# Reshaping a minibinder against a Streptomyces aminotransferase

A phenylalanine stands out from one helix of the target, its ring surrounded by valine, leucine and alanine side chains. The target is a DegT/DnrJ/EryC1/StrS family aminotransferase from Streptomyces, possibly a single domain of it, and the binder was a helical miniprotein of 85 residues.

Target sequence: MAIGEAGPGPARSGVRPKRLEDAVRDRLGRECVYVPSCRFGLFVALRHWCPPGGRVLMSPVNDDVVLFVVLAAGLRPVQAPLHPFDASIDADAVPDETWGSLSAVLTTNLYGNPDPAPGLRARCDALGIPLFEDGAHAIGSEVGGRPVGAWGDASVFSLSKHAGARTGGILALANPDRSTAVREACAALLAP

Starting binder: MSEYEKLSQEFREKLANTDPSDRKEVAKEFMPQAKKLERKFMARARNDENFEESADWSKDAARLFMLFILLASYSDDDFDAIRFL

A model of the two together, with the target as the first chain:
């Protein structure tokens, strides 16, 4: 615990955050930043990449906490159309003018069905905007032959949901050169 | 000062004046107030046609989010706080 606590309240004794960070790093081949929570990592990523007031394409069936985090980052959610049978984002149903207005795309990979990251990655590349992957419910899942979390410019994972740890998350970065700035942003937000 | 900033400030001040062994109970005291503000914020976000034009909504939401992160750090078994982890 980073704020005001010197003693117990840490991750469960069975798995240390560093070992879990290494496991995620090995699986994704990415630079990983340990963060207080998955949702904190998402907040940092959104603010790091997106201008204030930017529009973020995301699923309308997300957990209300994810919606709250996008709003808290100063961004405007844009609800994506969904495929009817698996509720994944239907990238082909998004109008061209909507694509042109976006600052980012966020996948949440709910219900055991990953969002279609290969197509979303290609759209984001063409537009020069970031792709983010919320992998809190999808650690161990794959899409397009890669792990969920290995497609976006940044991805987040929950340690508390997957490894018996009470707290913690991982923010994984496609470009390791961003690690210093991201770590500084985290530290600034956690300072009293 | 917004009600979000005020609540965050009140919590931080009370924590500073509370023995570390008792801080979990202070967090339990503040959780319902934070949840009330979250419900108020989300209701505005969904129903206020001018919500996105307010420059202060982002700052208010960010302060409330950070307050929940701090509250959750004291929450061993509090289901409502765990959803932010």

All structures and outcomes here were computed, with no assay behind any of them.

That ring is the target's Phe68. In the starting model, the binder's second and third helices covered it and nearby Leu71, while the third also reached the target's Phe40 and Phe43. A script chose the swaps, which are all in the binder, and applied each pair to the best design so far.

## Phe65→Asn and Ile69→Met

With Phe65→Asn and Ile69→Met, the design was a far poorer predicted binder. Phe65, on the third helix, had nestled among the target's Phe40, Phe43, Phe68, Val69 and Ala72, and Ile69 had leaned on Phe40. The variant could not be placed reliably. A small polar amide probably filled that oily hollow badly, although the methionine may have contributed.

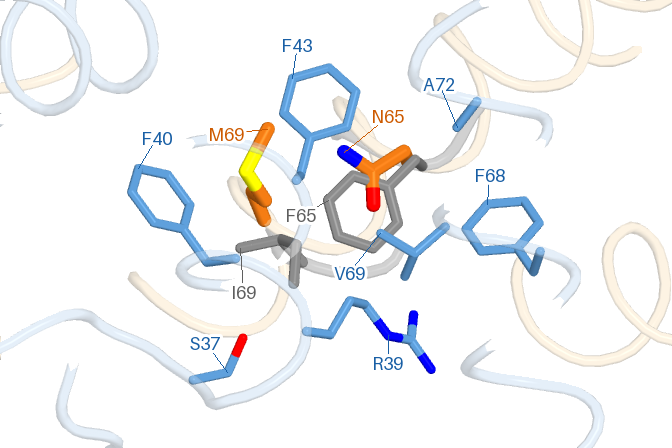
Phe65→Asn and Ile69→Met near the target's Phe40, Phe43 and Phe68, with old side chains gray, new ones orange and target residues blue. These views use one predicted model apiece and draw its polar contacts as dashes; only those that persist from model to model count as bonds in the text.

## Asp76→Tyr and Phe84→Ser

Asp76→Tyr together with Phe84→Ser was expected to hurt badly. Asp76, in a loop, had only grazed the target's Arg166, but Phe84, on the fourth helix, had rested against the target's Val65 and Phe68. No dependable pose emerged. Serine could still offer Phe84's backbone hydrogen bond to the target's Ser37, so the lost ring seemed a likelier culprit.

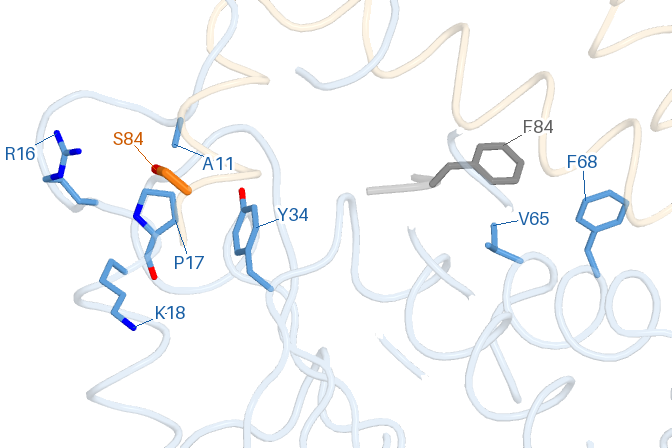
Phe84→Ser, overlaid on the earlier pose, near the target's Val65 and Phe68.

## Trp57→Ala and Asp76→Gly

Combining Trp57→Ala with Asp76→Gly gave a poorer predicted binder. Trp57, on the third helix, had covered the target's Leu71 and Gly74, an area too broad for a methyl group. That loss plausibly mattered more than Asp76's glancing contact, though the variant's placement was too uncertain to tell.

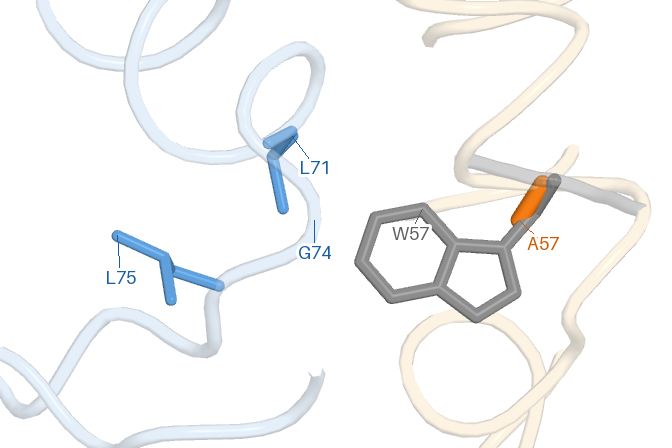
Trp57→Ala, overlaid on the earlier pose, beside the target's Leu71, Gly74 and Leu75.

## Leu64→Pro and Asp76→Leu

Predicted binding fell steeply with Leu64→Pro and Asp76→Leu. Leu64 had pressed against the target's Phe68 from within the third helix. Proline lacks the backbone hydrogen a helix needs, so it may have disturbed both contact and fold. Without a credible pose, the loop leucine's share stayed unknown.

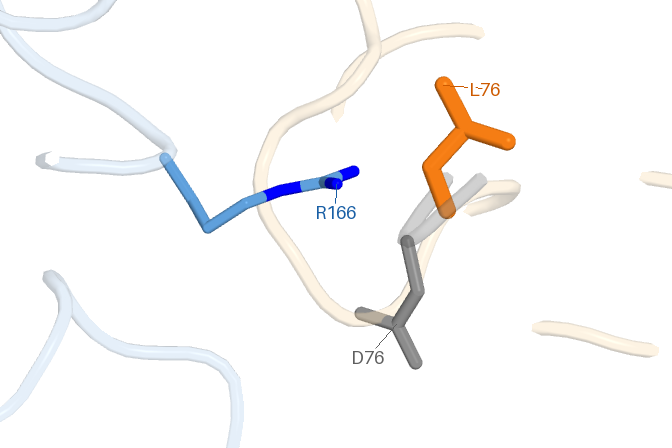
Asp76→Leu, overlaid on the earlier pose, near the target's Arg166.

## Ala61→Ser and Ser73→His

The pairing of Ala61→Ser and Ser73→His was expected to hurt. On the third helix, Ala61 had sat against the target's Ala72, while Ser73 had just brushed the target's Met1. The variant found no convincing position. A hydroxyl may have suited that nonpolar contact poorly, but the histidine could not be cleared.

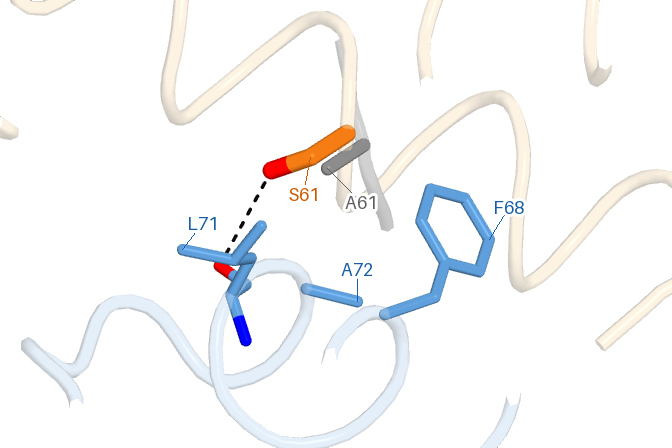
Ala61→Ser beside the target's Phe68, Leu71 and Ala72.

## Glu52→Trp and Arg83→Leu

Glu52→Trp and Arg83→Leu made a better predicted binder. Glu52, in a loop, had formed a salt bridge with the target's Arg76. Tryptophan gave that up but spread across the target's Leu71, Arg76 and Pro77, probably burying more nonpolar surface. On the fourth helix, Leu83 kept the contact with the target's Val65 and added Arg39, where a positive charge might have been less welcome. The binder also shifted, and its Asp78 gained a hydrogen bond to the target's Ser160. Neither swap could be credited alone, and both were carried forward.

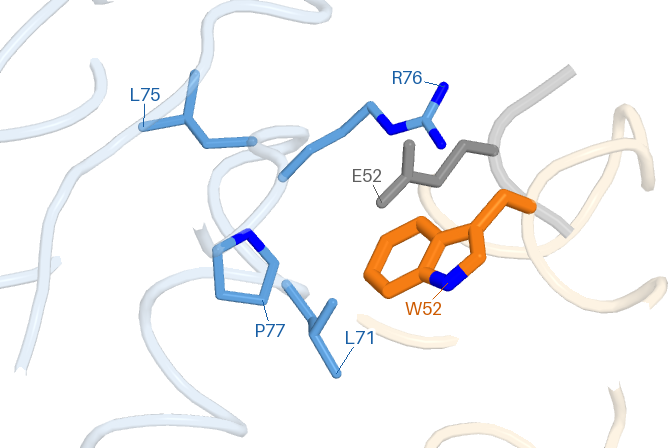
Glu52→Trp beside the target's Leu71, Arg76 and Pro77.

## Ala62→Asn and Leu70→Gln

Next came Ala62→Asn and Leu70→Gln, which were expected to help. Both lay on the third helix. Where alanine had scarcely reached the target's Ala72, asparagine hydrogen-bonded to its backbone, plausibly satisfying an exposed polar group. Gln70 gave up leucine's contacts with the target's Gly7 and Pro8 and found no lasting partner. The binder's Met66 gained the target's Phe43, while its Leu83 let go of Arg39. This became the best design so far.

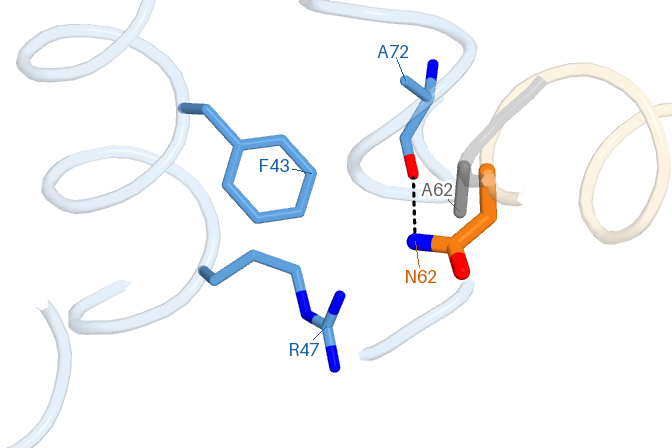
Ala62→Asn near the target's Phe43, Arg47 and Ala72.

## Glu53→Val and Ser58→Leu

A far poorer predicted binder resulted from Glu53→Val and Ser58→Leu. Glu53, in a loop, had held no persistent contact, and Ser58, on the third helix, had only skimmed the target's Leu71 and Gly74. The variant had no trustworthy pose, and those faint contacts did not explain so large a loss.

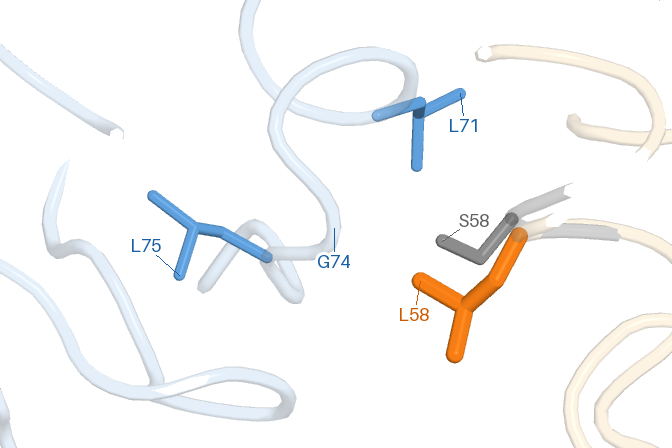
Ser58→Leu near the target's Leu71, Gly74 and Leu75.

## Asn62→Pro and Ser75→Leu

Asn62→Pro with Ser75→Leu was expected to hurt. Proline still touched the target's Ala72 but lost the hydrogen bond, and it may have strained the third helix. Position 75 stayed clear of the target either way. The pose moved, parting the binder's Trp57 from the target's Leu75 and its Met66 from Phe43.

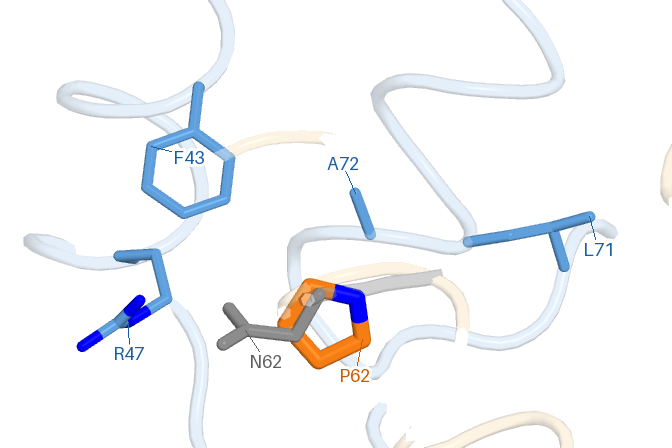
Asn62→Pro near the target's Phe43, Leu71 and Ala72.

## Ala45→Val and Asp80→Trp

Predicted binding was essentially unchanged by Ala45→Val and Asp80→Trp. On the second helix, valine firmed up a marginal contact with the target's Leu71. On the fourth, Asp80 had hydrogen-bonded to the target's Ser37 and the backbone of Cys38 and Arg39. Tryptophan instead lay against the target's Pro36, Phe40, Thr167 and Leu190 in a shifted pose. New nonpolar contact may have offset the lost bonds, and neither swap was kept.

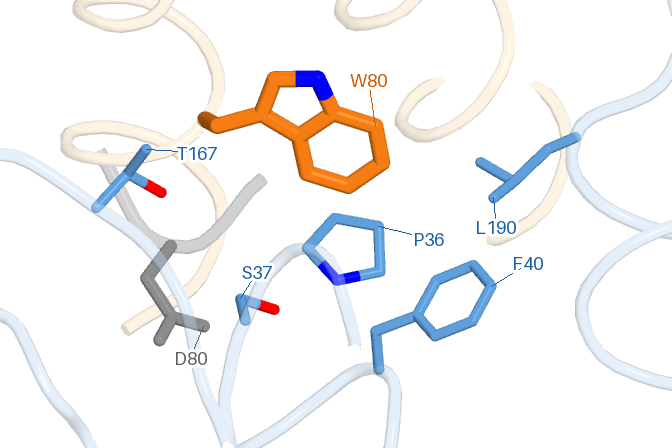
Asp80→Trp, with the old binder overlaid on the new pose, near the target's Pro36, Phe40 and Leu190.

## Trp57→Arg and Ala61→Ile

Together, Trp57→Arg and Ala61→Ile were expected to hurt severely. Trp57 had by now spanned the target's Leu71, Gly74, Leu75 and Arg76, and arginine held none of them, perhaps partly through repulsion from Arg76. Ile61 added a contact with the target's Phe68, but the binder's Phe41 lost both Phe68 and Leu71. The bulkier side chain may have crowded it out.

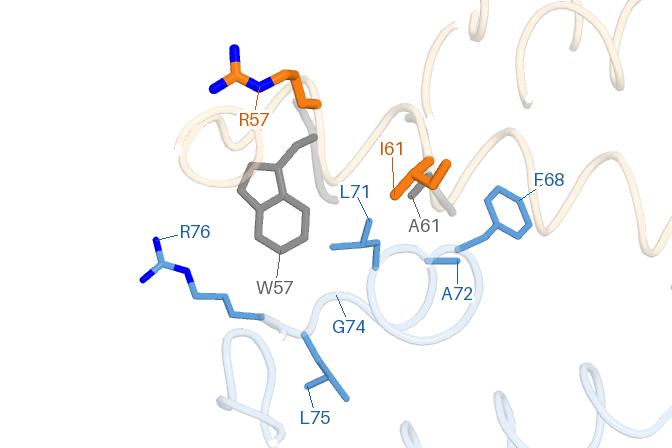
Trp57→Arg and Ala61→Ile along the target's Phe68, Leu71, Ala72 and Arg76.

## Ala72→Ser and Asp80→Met

The design carrying Ala72→Ser and Asp80→Met was a poorer predicted binder. The binder's position 72, on the third helix, had no regular partner before or after. Met80 shed the aspartate's hydrogen bonds and, as the pose shifted, met only the target's Pro36. Unlike tryptophan, it seemed to offer too little in exchange.

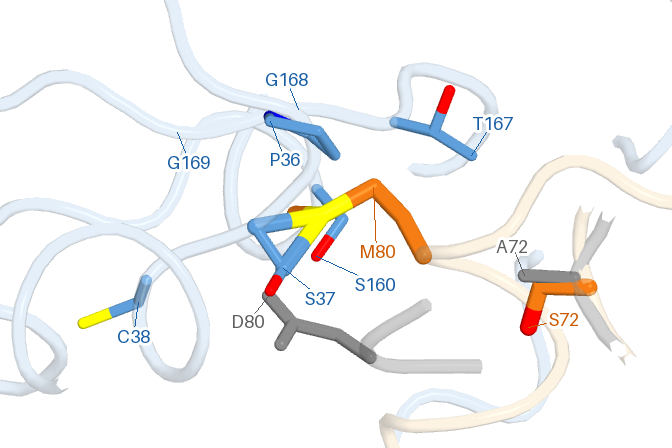
Asp80→Met and Ala72→Ser, with the old binder overlaid on the new pose, and the target's Pro36, Ser37 and Cys38.

## Ala61→Phe and Asp78→Tyr

Ala61→Phe and Asp78→Tyr lowered predicted binding sharply, and the variant could not be positioned with any certainty. Ala61 had fitted against the target's Leu71 and Ala72, probably leaving no room for a ring. The loop swap also removed the carboxylate that had bonded to the target's Ser160, so either could have been responsible.

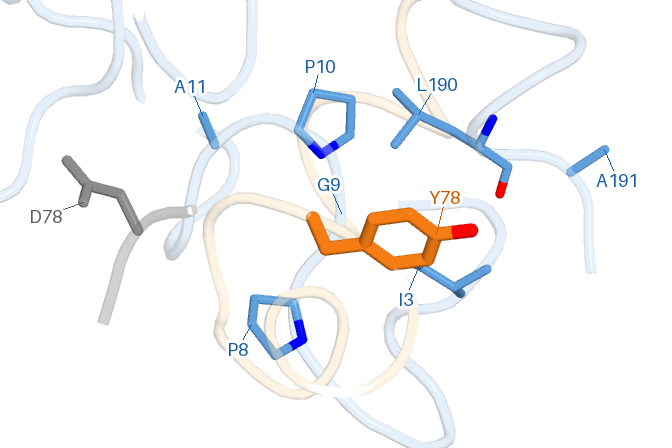
Asp78→Tyr, overlaid on the earlier pose, near the target's Pro8, Leu190 and Ala191.

## Ser58→Leu and Ser73→Val

Ser58→Leu, this time with Ser73→Val, was expected to hurt. Both added contacts: Leu58 with the target's Leu71 and Gly74, and Val73 with its Leu190. However, the binder's Trp52 lost the target's Arg76, and Trp57 lost Gly74 and Leu75. Leucine may have competed with the tryptophans for space, which would also fit its earlier showing.

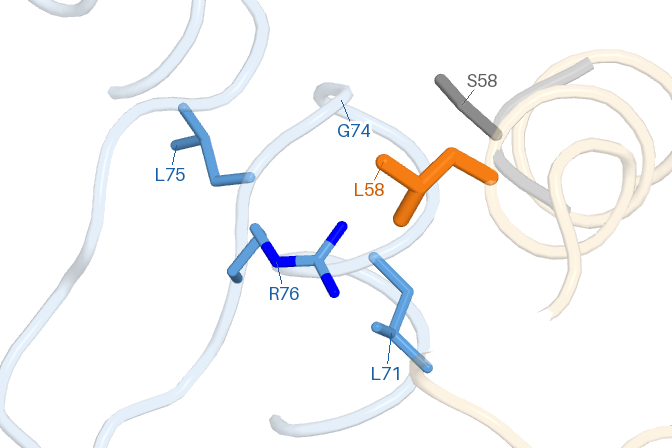
Ser58→Leu beside the target's Leu71, Gly74, Leu75 and Arg76.

## Ser73→Ile and Asp76→Gly

With Ser73→Ile and Asp76→Gly, the design was a better predicted binder. Serine had been making no consistent contact, whereas isoleucine reached the target's Leu190 and Pro192, a good match for an aliphatic side chain. Gly76 dropped a backbone hydrogen bond to the target's Arg166, but may have let the loop relax. The binder's Arg46 and Gln70 gained hydrogen bonds to the target's backbone at Asn62 and Ala191, respectively. Both swaps were kept, and the result suggested that Trp57→Ala had been the liability in glycine's earlier pairing.

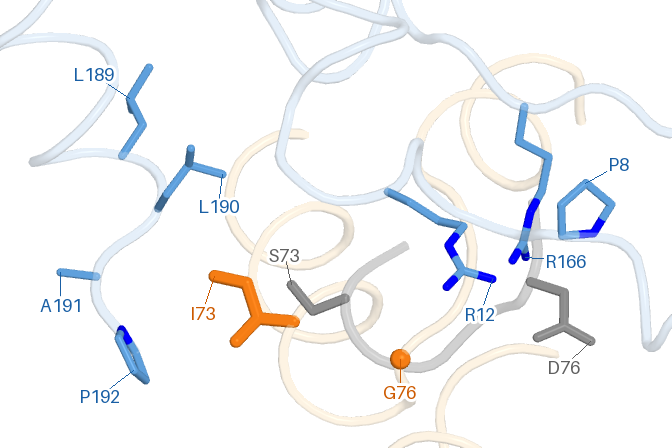
Ser73→Ile and Asp76→Gly near the target's Arg166, Leu190 and Pro192.

## Leu64→Tyr and Asp80→Thr

Leu64→Tyr and Asp80→Thr yielded a much poorer predicted binder, with no reliable placement. Leu64 had lain against the target's Phe68, where tyrosine may have been too large. Asp80 had by then been hydrogen-bonding to the target's Ser160 and the backbone of Gly168, perhaps beyond the reach of a short, neutral threonine.

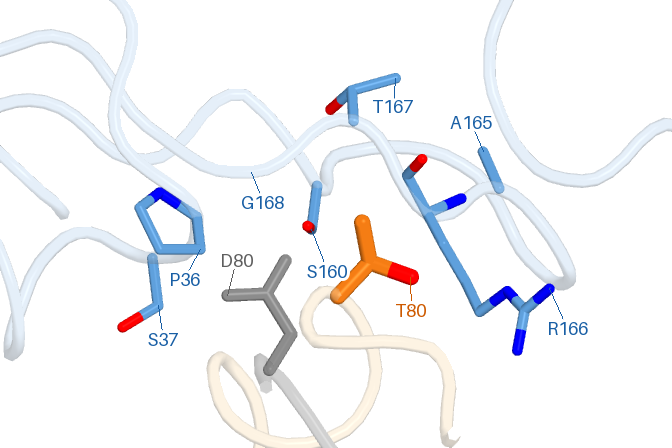
Asp80→Thr, overlaid on the earlier pose, near the target's Ser160, Thr167 and Gly168.

## The resulting design and the target's preferences

The best design overall carried Glu52→Trp, Ala62→Asn, Leu70→Gln, Ser73→Ile, Asp76→Gly and Arg83→Leu. It was a far better predicted binder than the start, with a confidently modelled interface.

Final binder: MSEYEKLSQEFREKLANTDPSDRKEVAKEFMPQAKKLERKFMARARNDENFWESADWSKDANRLFMLFIQLAIYSGDDFDAILFL

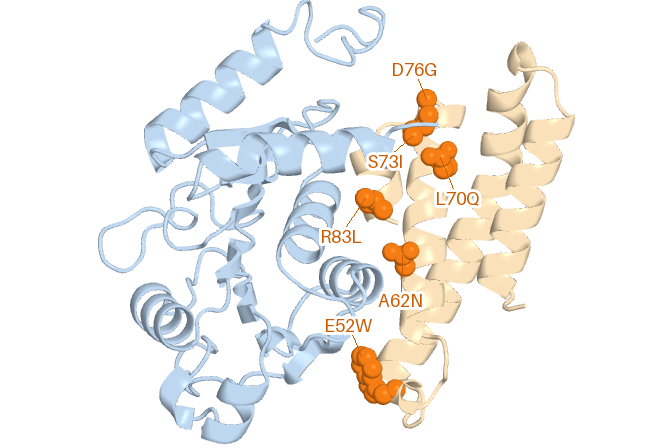
The final complex, with the target pale blue, the binder pale orange and side chains that differ from the start as orange spheres.

Because the swaps came in pairs, each position's preference remains an inference. The predictions favored a closely fitted nonpolar core over the target's Phe43, Phe68, Leu71 and Ala72, supplied by the binder's Phe41, Met42, Ala61, Leu64 and Phe65. They also favored broad aromatic rings at binder positions 52 and 57, covering the target from Leu71 to Pro77. At the other end, the binder's Met66, Ile69, Ile73 and Phe79 gave nonpolar cover to the target's Phe40, Leu189, Leu190 and Pro192.

Around that core, the models favored polar groups with definite partners. The binder's Asn62 and Gln70 bonded to the target's backbone, its Arg46 and Asp78 formed salt bridges with the target's Asp64 and Arg166, and its Asp80 bonded to Ser160 and Gly168. Only the design with tryptophan at position 80 gave up that aspartate without a predicted cost.

The predictions argued against proline in the third helix, extra bulk at binder positions 58, 61 and 64, and small or polar replacements for Trp57 and Phe65. Added contacts tended to be unfavorable when they displaced aromatic side chains already seated on the target.